The starting design was an 89-residue minibinder directed at a nucleoid-associated protein of the YbaB/EbfC family from the Patescibacteria group.

Starting design: SLTEEERRISRRLEDQIEALMIVVVAFVLKVFDTPLTKKEKKEFRKTLRKLKKKVKQLEAVDDTDEAVQLAKVARPLIKFGRFVLRIIS

Target: MFDKLKQLNELRKMKKAIEAETITGESGDVKITISGDFKVQNVVIESEILEKSKLQREIEYAFNDAVKKVQMVLASKFQGMM

Co-folded model of the target and the binder:
Amino acid sequence: MFDKLKQLNELRKMKKAIEAETITGESGDVKITISGDFKVQNVVIESEILEKSKLQREIEYAFNDAVKKVQMVLASKFQGMM
Amino acid sequence: SLTEEERRISRRLEDQIEALMIVVVAFVLKVFDTPLTKKEKKEFRKTLRKLKKKVKQLEAVDDTDEAVQLAKVARPLIKFGRFVLRIIS
């Protein structure tokens, strides 16, 4: 019981660390910042000349890039705990 | 160098792996807010087994730097998910 409570406390610390992470994915003129729980925090579009289909693709790629980066950071944190 | 068919299989596996990794993280985060039901624990365990299987399949078909890096990210996540399941079981 005490070992399980200690382990649950370590998981709570990890949850806070995950939620505190912010990672920015990029594609072309688009930067999307997400937190470690995959919530979008900010979107920046740096170009004034935008074609709709190109912007849609850049947003998709920027988000997917951010997700990949978050997963890399989380894997590193998990490997450090074990 | 991969054949075109091997490249198609590899991309499908990579997409599946990335999707499964998101689901694993969602389960891990949910554990802190709400106890998982028996059904949810079973789903979490199935997700981890499926992810491991897909990673093994990717490693068997694709040795590019991108595939190797994805496997290197996925394997610690599988290990951590199993650790979480052990704690809450």

The binder lay against the target through its first and third helices. On the first, Met21, Ile22, Val25, Leu29 and Phe32 formed a nonpolar strip, flanked by salt bridges from Glu18 to target Lys68 and from Asp33 to target Lys15. On the third, residues from Val73 to Ile87 covered the target between Gln71 and Met82 and reached its Gln7, Leu8 and Leu11.

All structures were predicted, and every effect reflects a computed assessment of the interface, not a measurement. Each round made one substitution in the template, the best design up to that point, and was judged against it.

## Round 1: F80T

The substitution F80T ranked worse than the starting design. Phe80, on the binder's third helix, had rested among target Leu11, Phe78 and Met81, and with threonine the binder could not be placed reliably. A short, partly polar side chain was probably a poor replacement for a ring in such greasy surroundings.

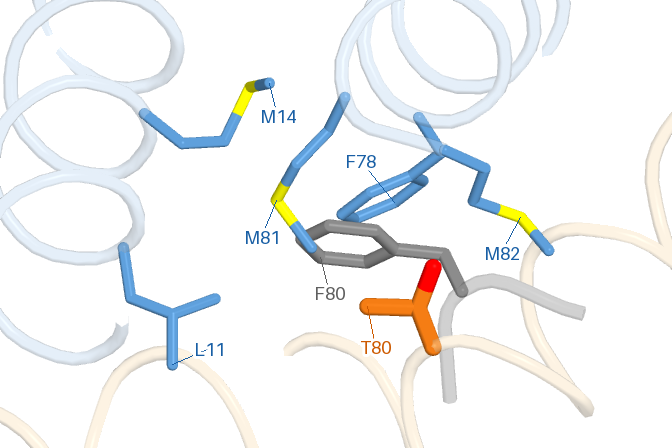
F80T is shown near target Leu11, Phe78 and Met81, with the old side chain gray, the new one orange and target residues blue. The close-ups each come from a single predicted structure, whose polar contacts are dashed; the text goes by what most predictions agree on, which may be fewer bonds.

## Round 2: F32Y

F32Y, on the first helix, also ranked worse. The binder's Phe32 had lain against target Leu11 and Lys15. Tyrosine added only a hydroxyl, yet the predicted arrangement became too uncertain to interpret. The site may have lacked room for a longer, more polar ring.

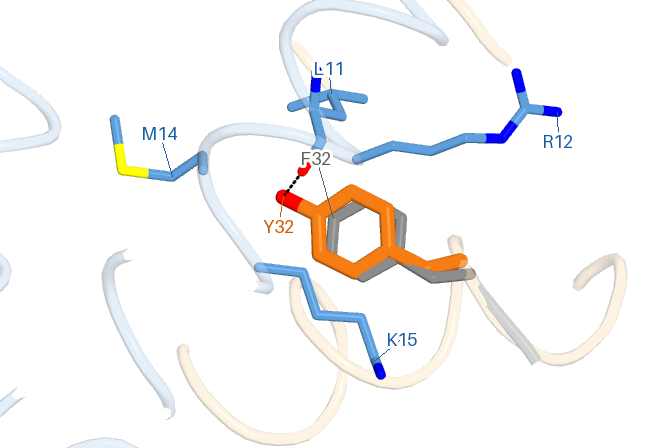
F32Y is shown with target Leu11, Arg12, Met14 and Lys15.

## Round 3: E18F

With E18F the design ranked worse. Binder Glu18 had made a salt bridge with target Lys68 and a backbone hydrogen bond with target Gln71. No dependable model of the variant complex emerged, but a side chain with neither charge nor hydrogen-bonding groups plausibly suited these polar neighbours badly.

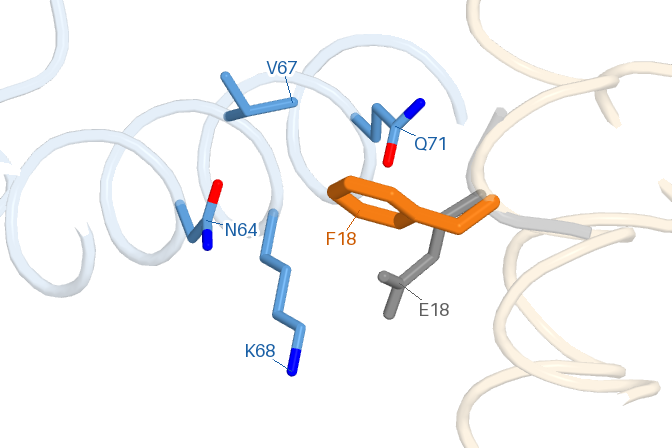
E18F appears beside target Asn64, Val67, Lys68 and Gln71.

## Round 4: F32W

F32W ranked worse, leaving the starting design as the template. Where phenylalanine had met target Leu11 and Lys15, the contacts of tryptophan could not be assigned with confidence. Together with the tyrosine result, this suggested that the position resisted added bulk.

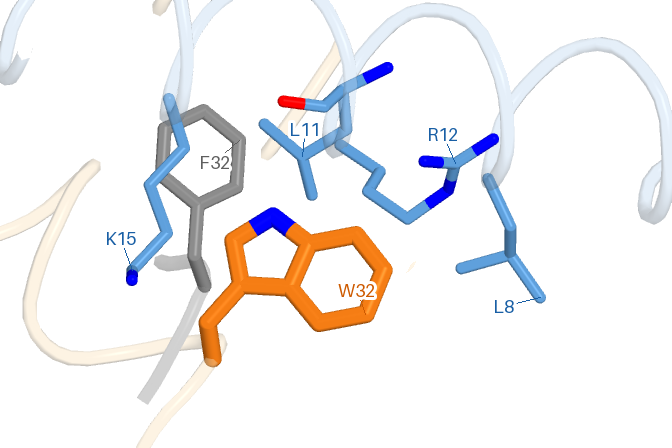
F32W is drawn with target Leu8, Leu11, Arg12 and Lys15.

## Round 5: V25A

Shortening a first-helix side chain with V25A gave a design that ranked worse. Valine had touched target Phe38 and Leu74, whereas the alanine variant had no well-defined placement. Its lone methyl group may have fallen short of that hydrophobic patch.

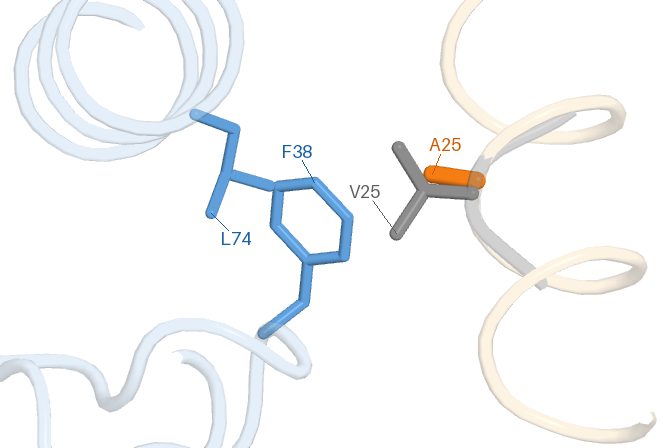
The V25A variant is laid onto the earlier design's pose, beside target Phe38 and Leu74.

## Round 6: F32A

F32A ranked far better and became the template. Alanine kept the ring's contacts with target Leu11 and Lys15, and added both packing and a backbone hydrogen bond with target Arg12. Removing the ring probably let the helix settle closer, which would also account for the results with larger aromatics.

The change spread along the interface. Binder Asp33 now leaned on target Lys15, and binder Leu77 reached target Ala75. In exchange, the binder's Glu18 lost its backbone hydrogen bond with target Gln71, while its Val73 and Ile87 drew away from target Ala75 and Leu11, respectively.

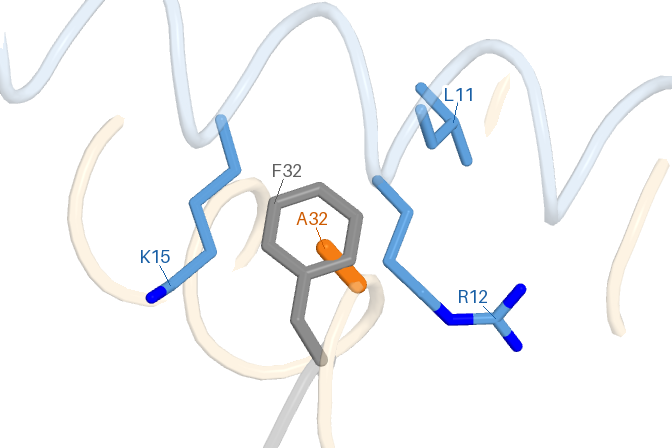
F32A is shown against target Leu11, Arg12 and Lys15.

## Round 7: E18H

E18H ranked better and was carried forward with Ala32. In the template, Glu18 had only grazed target Lys68 and Gln71. Histidine lay against the lysine and engaged the glutamine through backbone and side-chain hydrogen bonds. Its ring offered both a flat surface and polar nitrogens, a combination that seemed to suit this site.

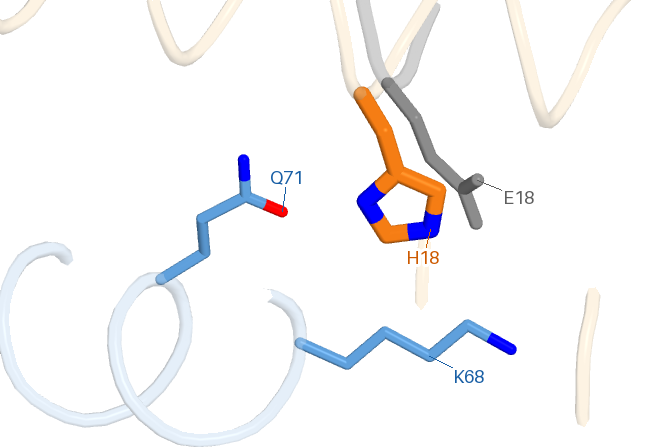
E18H is shown with target Lys68 and Gln71.

## Round 8: L29F

The L29F variant ranked worse and was set aside. Leu29, on the binder's first helix, had contacted target Lys15, Ile18 and the loop residue Asp37; phenylalanine let go of Asp37. Binder Val28 gained target Leu11 and Phe78, and binder Ile87 gained target Lys4, but the binder's Pro76 and Val84 parted from target Ala75 and Leu11, respectively. The rigid ring apparently shifted both helices into a less favorable fit.

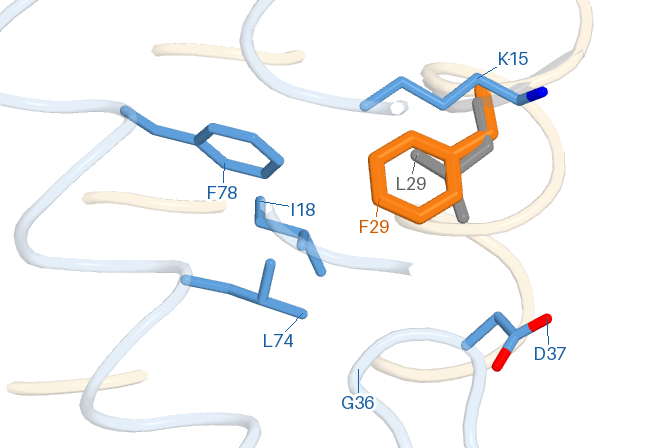
L29F appears among target Lys15, Ile18, Gly36, Asp37, Leu74 and Phe78.

## Round 9: H18Y

H18Y ranked worse, so histidine stayed. Tyrosine still rested on target Lys68 but lost the hydrogen bonding to target Gln71. As with phenylalanine earlier, an aromatic ring was not enough, which suggested that histidine's advantage lay in the placement of its polar atoms.

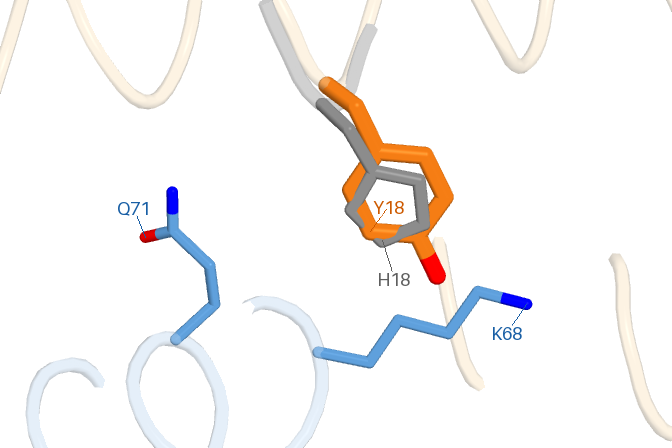
H18Y is drawn beside target Lys68 and Gln71.

## Round 10: V25Y

V25Y ranked about level with the template and was not adopted. Tyrosine retained valine's contacts with target Phe38 and Leu74 and extended to target Gln71 and Phe78. Meanwhile, binder His18 lost its packing on target Lys68 and its hydrogen bonds with Gln71. The gain at one position may have been cancelled by the loss at the other.

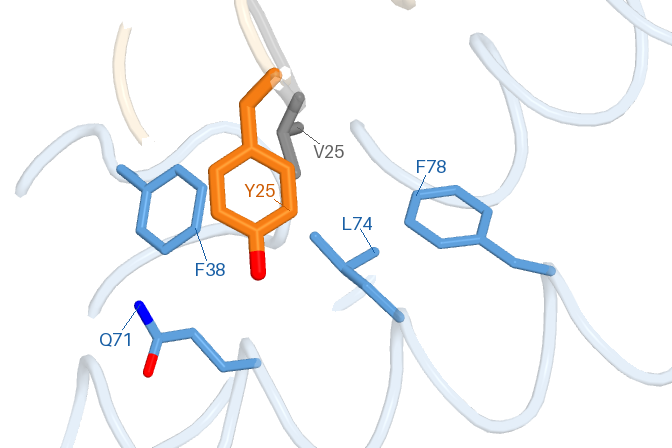
V25Y is shown with target Phe38, Gln71, Leu74 and Phe78.

## Round 11: D33E

After D33E the rank was essentially unchanged, and the binder kept Asp33. Both acids lay against target Lys15 and formed a salt bridge with it. The flexible lysine could presumably accommodate a carboxylate at either reach.

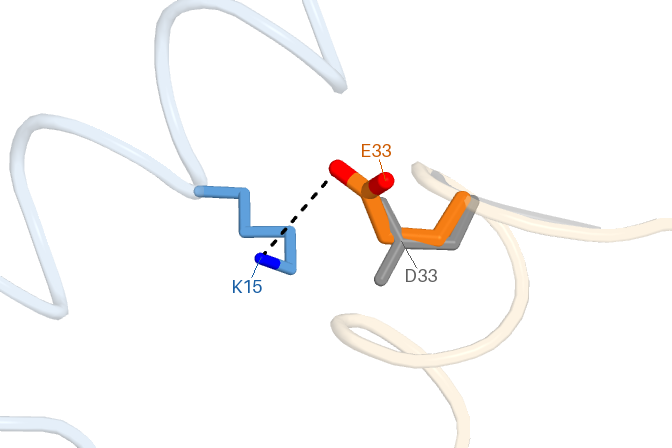
D33E is shown next to target Lys15.

## Round 12: V25W

V25W ranked far worse. Tryptophan touched target Met14, Ile18 and Phe78 in addition to valine's partners, Phe38 and Leu74, but the binder's Pro76 and Leu77 both lost target Ala75. The large indole may have propped the third helix away from the target. Broader contact by one side chain did not make a better interface.

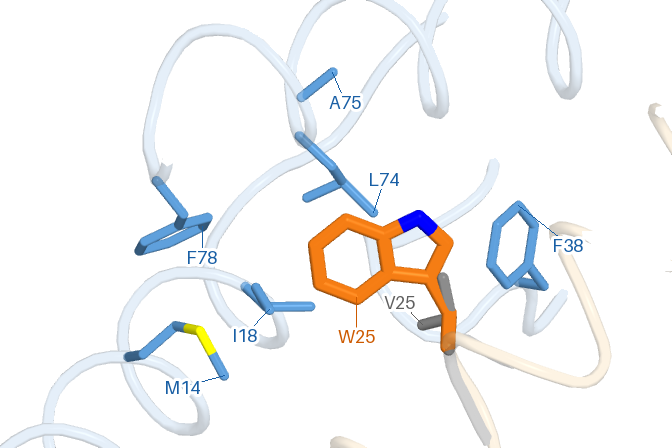
V25W appears among target Met14, Ile18, Phe38, Leu74, Ala75 and Phe78.

## Round 13: F83L

F83L made little difference to the rank and was not kept. Phe83, on the binder's third helix, had rested on target Met82, which leucine only brushed. This contact with the very end of the target chain seemed to contribute little.

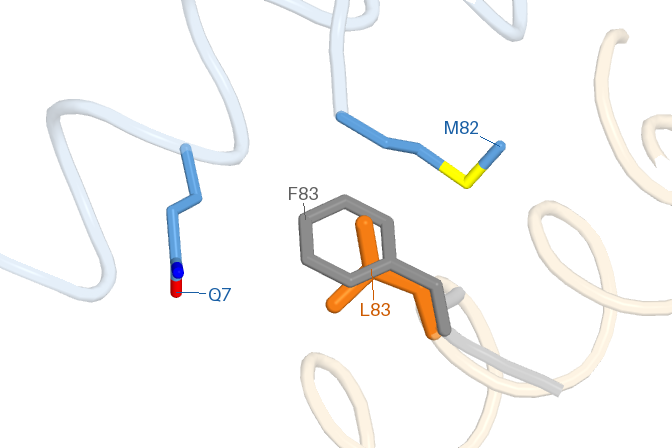
F83L is drawn with target Gln7 and Met82.

## Round 14: L77F

With L77F the design ranked better, and Phe77 joined His18 and Ala32 in the template. Leucine had contacted target Ala75 and Phe78; phenylalanine held these and also reached target Gln71 and Leu74. The broad ring probably covered this face of the target helix more completely. Elsewhere, target Leu11 regained contact with binder Ile87 and lost it with binder Ala32.

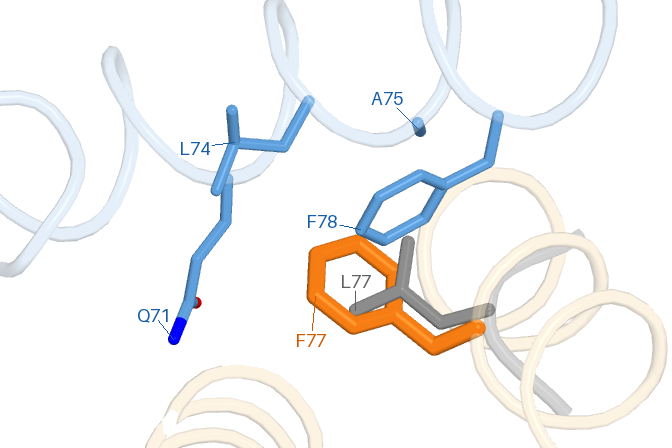
L77F is shown against target Gln71, Leu74, Ala75 and Phe78.

## Round 15: V73A

V73A ranked about the same as the new template, which retained valine. Binder Val73 had spanned target Gln71 and Met72, whereas alanine reached only Met72, and binder Phe83 slipped off target Met82. These contacts appeared largely dispensable.

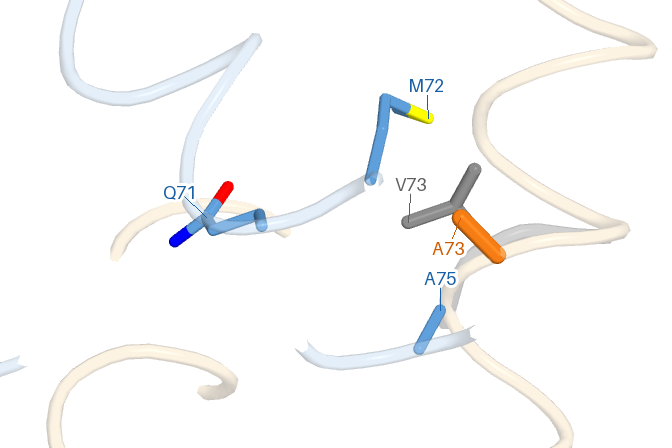
V73A appears beside target Gln71, Met72 and Ala75.

## Round 16: I87V

The rank scarcely moved with I87V, and isoleucine remained. Near the end of the third helix, valine preserved the contacts with target Gln7 and Leu8 but fell short of target Leu11. Binder Arg86 gained a backbone hydrogen bond with target Lys4, which may have offset any small loss of packing.

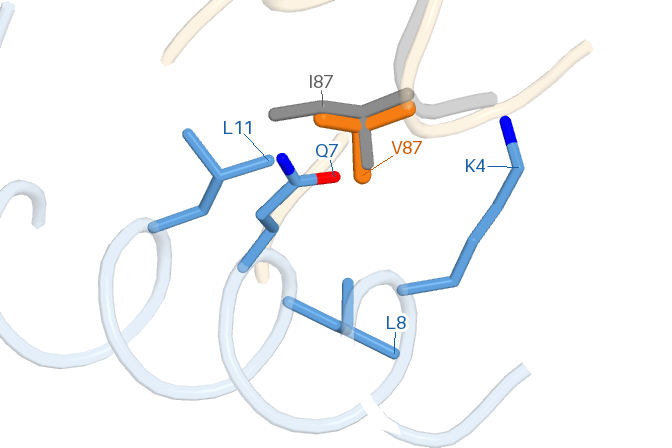
I87V is drawn with target Lys4, Gln7, Leu8 and Leu11.

## Round 17: F77Y

F77Y ranked on a par with the template and was not carried forward. Tyrosine stayed against target Gln71, Ala75 and Phe78 and made a hydrogen bond to the backbone of Gln71. It gave up target Leu74, however, and binder Val73 lost touch with Gln71. A polar bond had seemingly been traded evenly for packing.

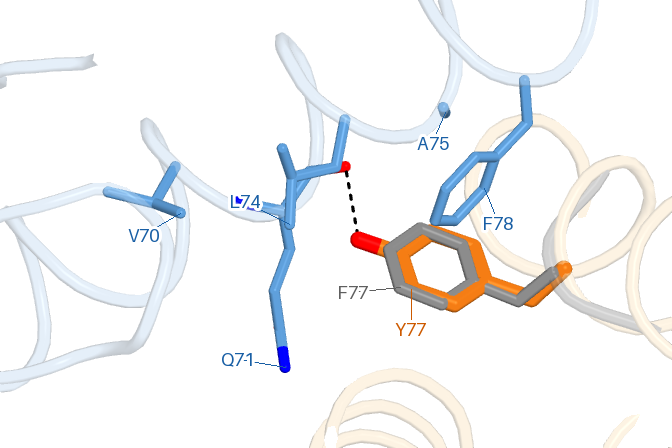
F77Y is shown with target Val70, Gln71, Leu74, Ala75 and Phe78.

## Round 18: H18R

H18R ranked about the same, and histidine was retained. Arginine preserved the packing on target Lys68 and the hydrogen bonds with target Gln71, and also lay along that glutamine. It brought a positive charge close to Lys68, although binder Glu14 formed a new salt bridge with this lysine; binder Val25 lost target Leu74. The conserved hydrogen bonds and new ion pair may have balanced the repulsion and lost packing.

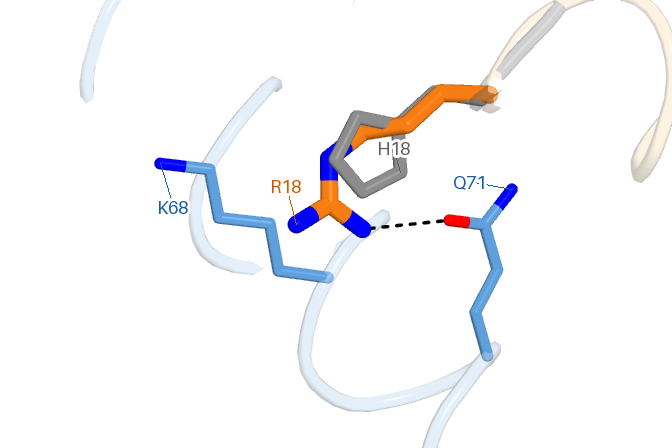
H18R appears beside target Lys68 and Gln71.

## The resulting design

The best design carried E18H, F32A and L77F. It ranked far better than the start, and its interface was predicted with confidence.

Final design: SLTEEERRISRRLEDQIHALMIVVVAFVLKVADTPLTKKEKKEFRKTLRKLKKKVKQLEAVDDTDEAVQLAKVARPFIKFGRFVLRIIS

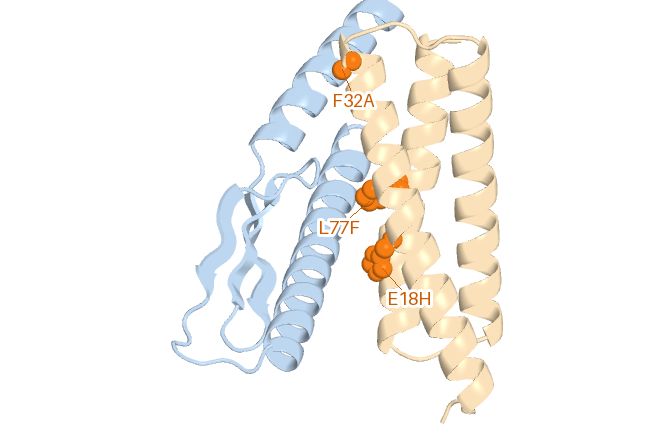
The whole final complex is shown with the target pale blue, the binder pale orange and the side chains that differ from the start as orange spheres.

On the binder's first helix, the predictions favored a compact nonpolar strip with polar ends. Position 32, facing target Arg12 and Lys15, did best with alanine. Position 18 called for a side chain able to lie on target Lys68 while hydrogen bonding to target Gln71, as histidine and arginine did, and either acid at position 33 paired with target Lys15. Between these ends, leucine suited position 29, and valine sufficed at position 25 against target Phe38 and Leu74, where tyrosine brought no advantage.

On the third helix, the predictions favored aromatic rings around target Phe78: phenylalanine or tyrosine at binder position 77, and phenylalanine at 80. Positions 73, 83 and 87 each tolerated a smaller nonpolar residue. The choices to avoid in the binder, as modelled, were aromatics at 32, phenylalanine or tyrosine at 18, phenylalanine at 29, alanine or tryptophan at 25, and threonine at 80.